Fitting a nanobody to a peptidoglycan-binding domain-containing protein

This site mixes aromatic rings with charged side chains and polar backbone, spread over strands, helices and loops. A binder has to cover the nonpolar surface while making up for the water it strips from polar groups. The target is a peptidoglycan-binding domain-containing protein from Actinomycetes, possibly a single domain of it, and the binder is a nanobody. All structures and outcomes here are computed, with nothing measured in the laboratory.

Target sequence: MAVSVAMLGSGLLGVATATPASAATPTCDWVGSYAGAWVPMHRGTSTVNCNMVQGTNSPAVQKLQYSMNLCYGENLSLDGDFGPATKAALIRTQRKAGTPADGQYGPNTRTAMYHQAINGGCTRVP

Starting nanobody: EVQLQASGGGFVQPGGSLRLSCAASGYTDSIFAMGWFRQAPGKEREFVSAITTRGGVTTYYADSVKGRFTISRDNSKNTVYLQMNSLRAEDTATYYCAPNFLSEGVRREKSYFYWGQGTQVTVSS

The predicted pose of the binder on its target:
Amino acid sequence: MAVSVAMLGSGLLGVATATPASAATPTCDWVGSYAGAWVPMHRGTSTVNCNMVQGTNSPAVQKLQYSMNLCYGENLSLDGDFGPATKAALIRTQRKAGTPADGQYGPNTRTAMYHQAINGGCTRVP
Amino acid sequence: EVQLQASGGGFVQPGGSLRLSCAASGYTDSIFAMGWFRQAPGKEREFVSAITTRGGVTTYYADSVKGRFTISRDNSKNTVYLQMNSLRAEDTATYYCAPNFLSEGVRREKSYFYWGQGTQVTVSS
């Protein structure tokens, strides 16, 4: 499942280039209701299996900031900018939640950390 | 990608009225408020009004528009309306609407995402 490996000097027989069916985890860029909480979500596919890393800006990042402030006592600006302060807070949150503290939000962090519950307070989600 | 579509702008004499509409498409159940901001040429975008779209109705107004503008919502159409009465030349601007995904920071521009194109309001003799 690869583009022709060396276009230079090979691939002269009508080899079909197949784009791999990538299962790449999309970027969280929206907020959804999921298992009783407000959770970062990818709008295009409505999946909570999505990632956020430093350098992104979205309402999904803003919701992550809000959940860390509410549930882990962080004091982030709720600006939706995943900058160094948000990364540092996420690392602290990940340590408290018992998941690898790499400063990147993904499905493993989603299941480990508490999020803003729809009915008030904080809850974990699958 | 969700954006709110603003419409209803136009030309009006001082003292006149216009009604702006802001229609949302896509996933709206996570939107807590819709806000109106305006920008005149050479000026920063400023808050005008906002209304909560979940739970009970709470409305917000900039001091400069209180008593003249009324914000309302029709959740069955995912639409917010801004009734603008007693218009003045200083109300001339492009009016933008956008969603707020928190129930906080309703007056802060940074709390809103996915800005649309806006609609022009011109108040002139």

Residues are numbered sequentially along each chain, without an antibody numbering scheme. Of the nanobody's binding loops, CDR1 and CDR2 start against the target strands carrying Trp30, Val31 and Trp38, while CDR3 reaches from Trp30 to the helical residues Pro59, Gln62 and Tyr66. Each round makes replacements in the incumbent, the best nanobody so far.

Round 1. What comes of changing arginine 54 to methionine in CDR2? Result: a predicted loss. Arg54 lies against target Trp38, and with methionine the nanobody has no reliable modelled position. Methionine is also long and flexible, so what is missing may be arginine's flat, positively charged tip, which suits an aromatic ring. The starting design stays.

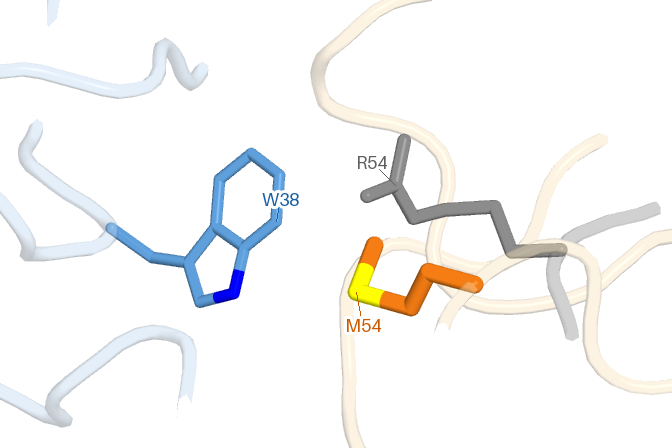
Arginine 54 to methionine beside target Trp38, with the old side chain in gray, the new one in orange and the target in blue. The close-ups each come from a single predicted structure, whose polar contacts are dashed; a bond that most other predictions lack is treated as absent in the text.

Round 2. How does CDR1 respond to isoleucine 31 to leucine with phenylalanine 32 to glutamine? Result: the variant scores level with the incumbent and is not kept. Neither residue at position 31 keeps steady contact with the target. Phe32 rests on target Trp38, which Gln32 only grazes, while binder Leu102 gains contact with target Lys63. The ring at position 32 therefore seems dispensable.

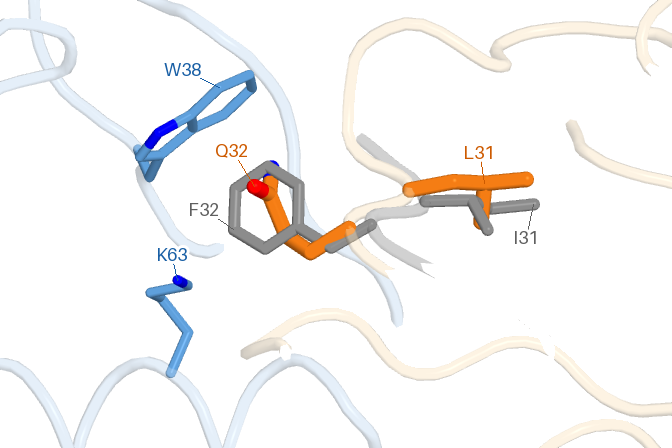
Isoleucine 31 to leucine and phenylalanine 32 to glutamine, with target Trp38 and Lys63.

Round 3. What does leucine 102 to phenylalanine do in CDR3? Result: the nanobody is predicted to bind far more weakly, so leucine stays. Leu102 fits against target Gln62, Tyr66 and Leu78, whereas the variant cannot be placed with confidence. Both side chains are hydrophobic, which suggests a problem of shape: a broad, rigid ring may not fit where a branched chain does.

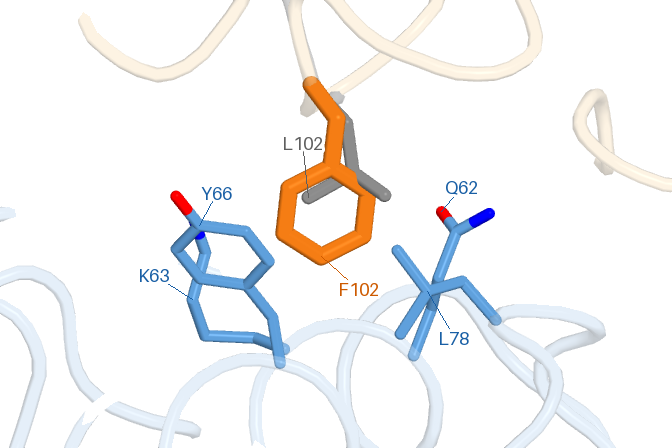
Leucine 102 to phenylalanine among target Gln62, Lys63, Tyr66 and Leu78.

Round 4. What follows from aspartate 29 to serine with phenylalanine 32 to glutamate, both in CDR1? Result: the pair underperforms the incumbent in silico and is dropped. Binder Asp29 only brushes target Ser33 and Trp38, while Phe32 leans on Trp38. The variant has no dependable bound arrangement, so its contacts cannot show which replacement is responsible.

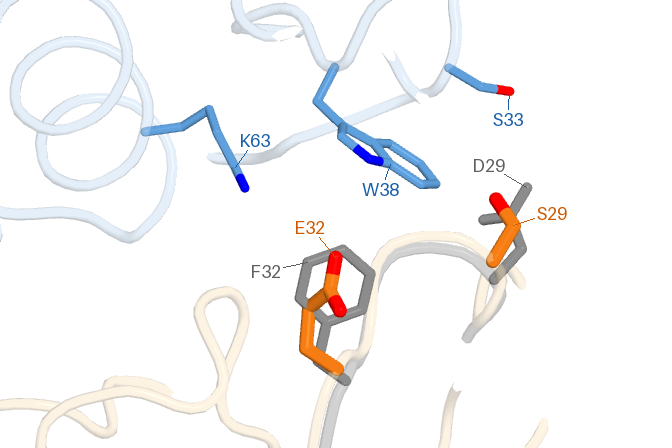
Aspartate 29 to serine and phenylalanine 32 to glutamate near target Ser33, Trp38 and Lys63.

Round 5. How does arginine 54 to aspartate in CDR2 fare alongside serine 111 to threonine in CDR3? Result: the variant scores below the incumbent, which stands. Beforehand, Arg54 meets target Trp38 and Ser111 skims target Gln62; afterwards, the placement is uncertain. Losing arginine's contact with the ring would fit round 1, although threonine may also contribute.

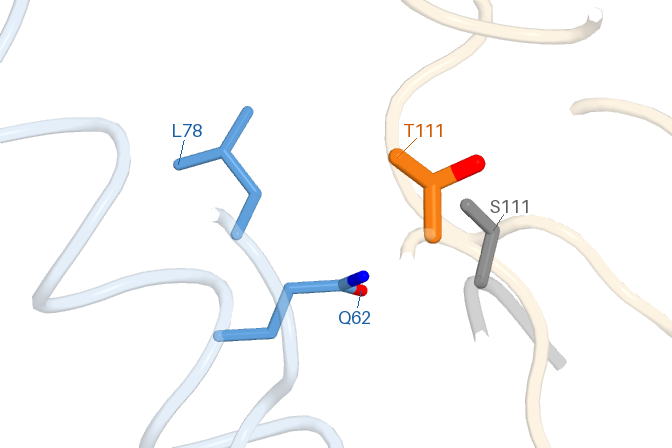
Serine 111 to threonine, with target Gln62 and Leu78.

Round 6. What happens when aspartate 29 to serine in CDR1 joins phenylalanine 101 to isoleucine in CDR3? Result: a predicted gain, and both replacements enter the incumbent. Ser29 hardly reaches target Trp38. Ile101 keeps phenylalanine's contacts with target Trp30 and Val31 but trades Pro59 for Lys63. Binder Pro99 now meets target Trp30, and binder Phe113 reaches target Asn57. The smaller side chain may let CDR3 settle more closely, though this round does not separate the replacements.

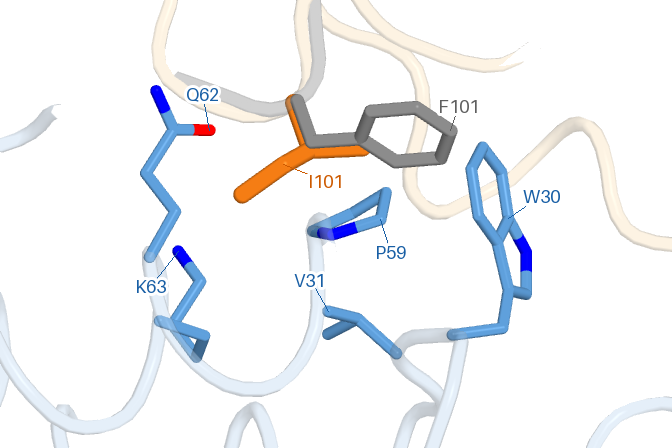
Phenylalanine 101 to isoleucine among target Trp30, Val31, Pro59, Gln62 and Lys63.

Round 7. What is the effect of proline 99 to alanine with tyrosine 114 to arginine in CDR3? Result: a large predicted loss, and neither is kept. Pro99 and Tyr114 both lie against target Trp30. Tyr114 also touches target Arg43 and Pro59 and hydrogen-bonds to the backbone of target Asp29. No trustworthy complex emerges for the variant. Alanine may loosen the loop, and arginine may bring a repelling charge near Arg43.

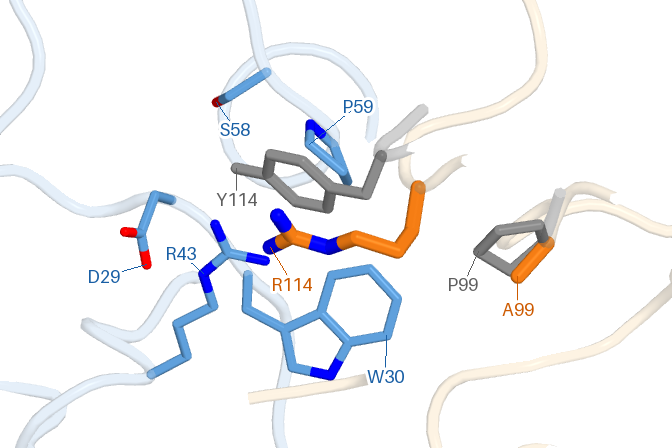
Proline 99 to alanine and tyrosine 114 to arginine, overlaid on the earlier design's pose, with target Asp29, Trp30, Arg43 and Pro59.

Round 8. What if tyrosine 114 to arginine is paired with lysine 110 to valine, also in CDR3? Result: this variant scores far below the incumbent and is set aside. Its position on the target is again unresolved. Lys110 makes only glancing contact with target Gln62 and Asp79, so suspicion falls on the replacement shared with round 7, although neither round tests it alone.

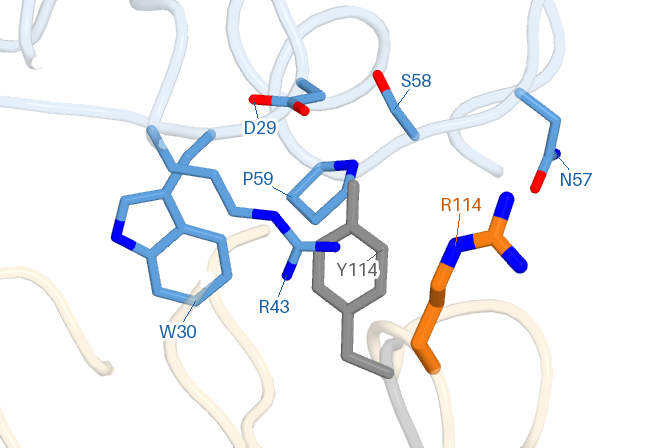
Tyrosine 114 to arginine, overlaid on the earlier design's pose, with target Asp29, Trp30, Arg43 and Pro59.

Round 9. How does CDR3 take leucine 102 to tryptophan with phenylalanine 113 to leucine? Result: the design is predicted to bind far worse, leaving the incumbent in place. Leu102 sits against target Gln62, Tyr66 and Leu78, and Phe113 spreads over target Asn57, Ser58, Pro59, Gln62 and Gly80. The variant finds no convincing fit. Crowding at position 102 would agree with round 3, but removing the flat ring at 113 could also matter.

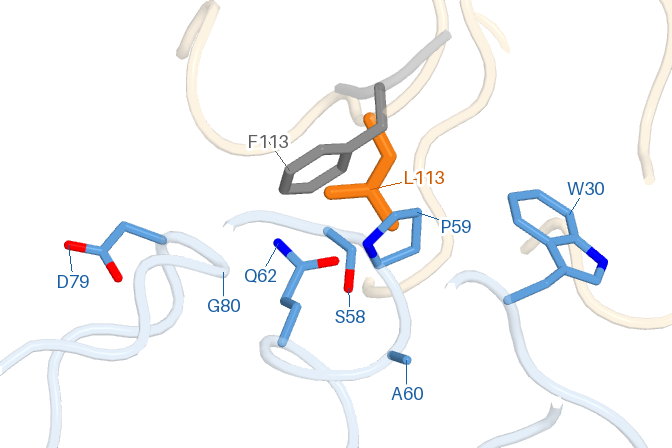
Phenylalanine 113 to leucine, with target residues including Ser58, Pro59, Gln62 and Gly80.

Round 10. What does phenylalanine 32 to glutamate do in the current CDR1? Result: the nanobody is predicted to bind more tightly and becomes the incumbent. Packing against target Trp38 gives way to a salt bridge with target Lys63. This design differs from the losing variant of round 4 only in having Ile101, so isoleucine is favored in this setting. Perhaps it gives glutamate room to reach the lysine.

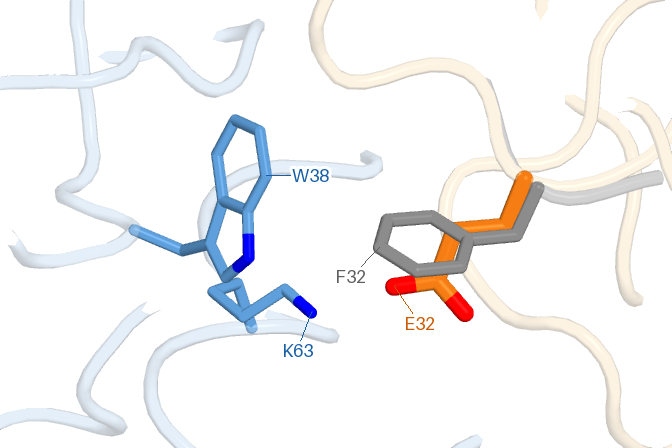
Phenylalanine 32 to glutamate, with target Trp38 and Lys63.

Round 11. What comes of phenylalanine 113 to histidine in CDR3? Result: it underperforms in silico, and Phe113 remains. Histidine still touches target Asn57, Ser58 and Pro59 but loses Gln62. It hydrogen-bonds to target Asn57 and the Asp79 backbone, while the backbones of binder Ile101 and Ser111 bond to target Lys63 and Gln62, respectively. These bonds may not repay the cost of pulling a more polar ring out of water.

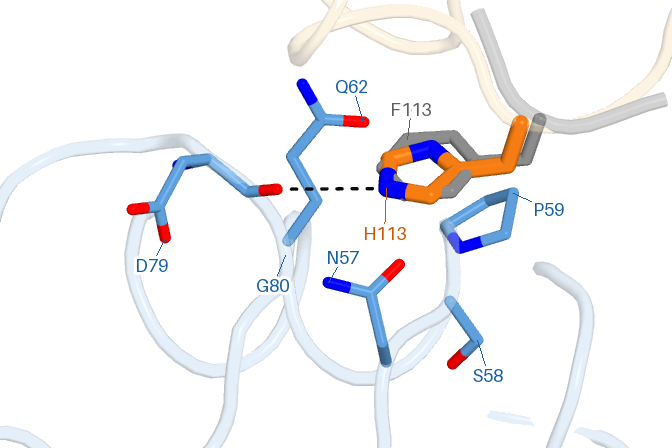
Phenylalanine 113 to histidine among target Asn57, Ser58, Pro59, Gln62, Asp79 and Gly80.

Round 12. How does tyrosine 27 to valine fare in CDR1? Result: predicted binding is essentially unchanged, and the incumbent keeps Tyr27. Valine preserves the hydrogen bond from its own backbone to target Trp30 and the packing against Trp30 and Met41, but gives up target Gly32 and the bond to the Ser33 backbone. Binder Ser29 gains contact with target Trp38, while binder Ser30 loses its bond to Trp30. The tyrosine ring appears to add little overall.

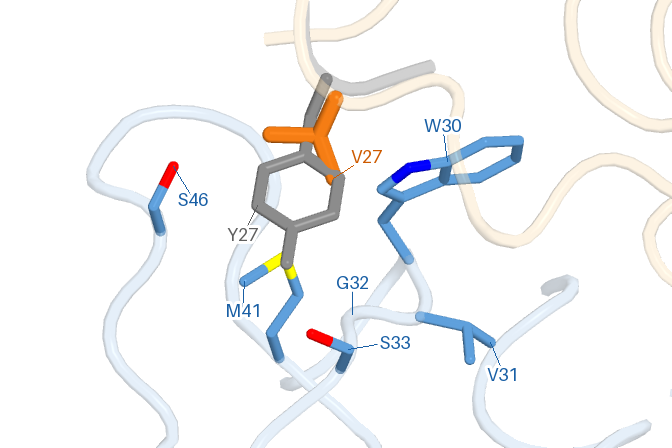
Tyrosine 27 to valine, with target residues including Trp30, Gly32, Ser33 and Met41.

Round 13. What is the effect of tyrosine 114 to histidine in CDR3? Result: a large predicted loss, so tyrosine stays. Histidine still touches target Trp30 and hydrogen-bonds to Arg43, but loses the bond to the target Asp29 backbone and the packing against Arg43 and Pro59. Binder Tyr27 shifts from target Gly32 and Ser33 to Arg43 and Ser46, and binder Glu1 stops packing against Arg43. Tyrosine's longer reach and hydroxyl probably matter here, beyond simply having a ring.

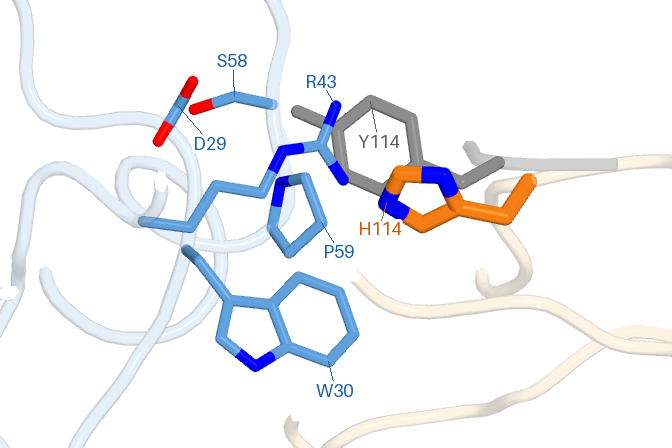
Tyrosine 114 to histidine among target Asp29, Trp30, Arg43, Ser58 and Pro59.

Round 14. What follows from serine 30 to valine in CDR1? Result: the variant is predicted to bind far more weakly and is discarded. Valine keeps the contacts with target Val31 and Trp38, but has no hydroxyl to bond with Trp30 or the Val31 backbone. Binder Tyr27 also loses its backbone bond to Trp30 and its contacts with target Gly32 and Met41. New CDR3 contacts with target Gln62, Lys63 and Tyr66 do not compensate, suggesting that serine anchors CDR1.

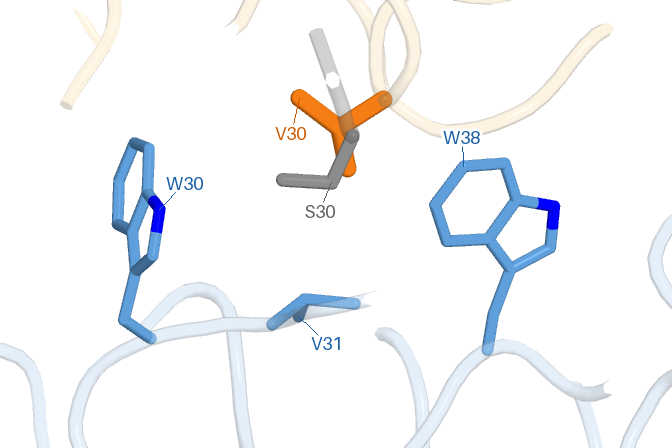
Serine 30 to valine beside target Trp30, Val31 and Trp38.

Round 15. How does CDR3 respond to serine 103 to threonine with glycine 105 to arginine? Result: the pair outperforms the incumbent in silico and is carried forward. Position 103 has no stable target contact before or after. Gly105 has none either, but Arg105 lies against target Leu78 and hydrogen-bonds to its backbone, while binder Ser111 gains a bond to target Gln62. Arginine's reach is a plausible cause, though threonine could help shape the loop.

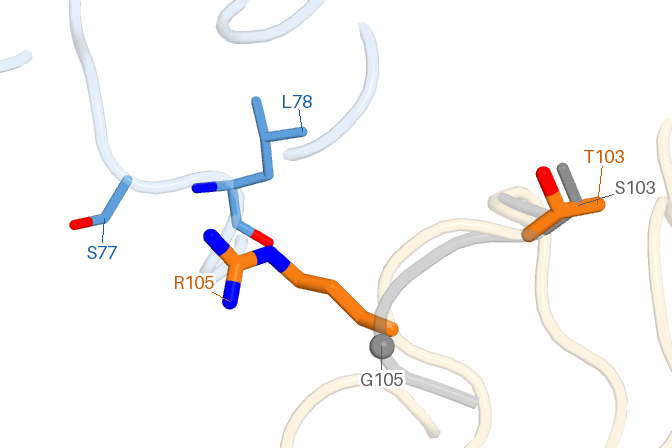
Serine 103 to threonine and glycine 105 to arginine, with target Ser77 and Leu78.

The round 15 design is the best overall and is predicted to bind far better than the start, with a confidently modelled interface. It carries aspartate 29 to serine, phenylalanine 32 to glutamate, phenylalanine 101 to isoleucine, serine 103 to threonine and glycine 105 to arginine.

Final nanobody: EVQLQASGGGFVQPGGSLRLSCAASGYTSSIEAMGWFRQAPGKEREFVSAITTRGGVTTYYADSVKGRFTISRDNSKNTVYLQMNSLRAEDTATYYCAPNILTERVRREKSYFYWGQGTQVTVSS

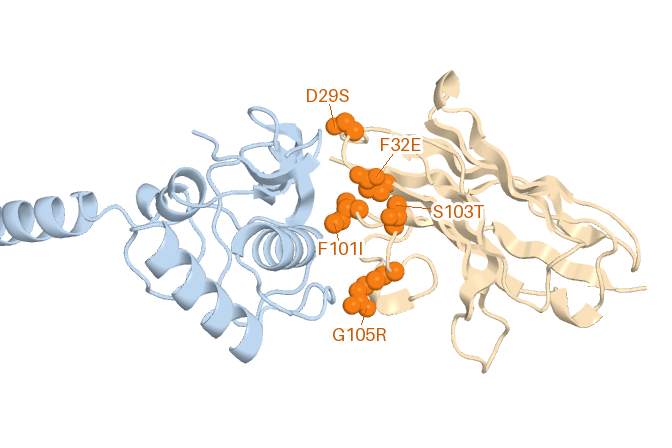
The whole final complex, with the target in pale blue, the nanobody in pale orange and the side chains that differ from the start as orange spheres.

The predictions favor a binder that surrounds target Trp30 and hydrogen-bonds to the backbone on either side of it. That calls for a small hydroxyl-bearing serine at binder position 30 and tyrosine at 114. Toward the helical surface, they favor branched hydrophobic side chains, isoleucine at 101 and leucine at 102, with phenylalanine at 113. Charged residues suit particular partners: Arg54 against target Trp38, Glu32 opposite target Lys63 when Ile101 is present, and probably Arg105 at target Leu78. Binder positions 27 and 31 appear more tolerant.

The replacements to avoid, on these predictions, are aromatic bulk at 102, valine at 30, histidine at 113 or 114, probably arginine at 114, and removal of arginine at 54. New contacts elsewhere should not be expected to make up for a poorer fit at these positions.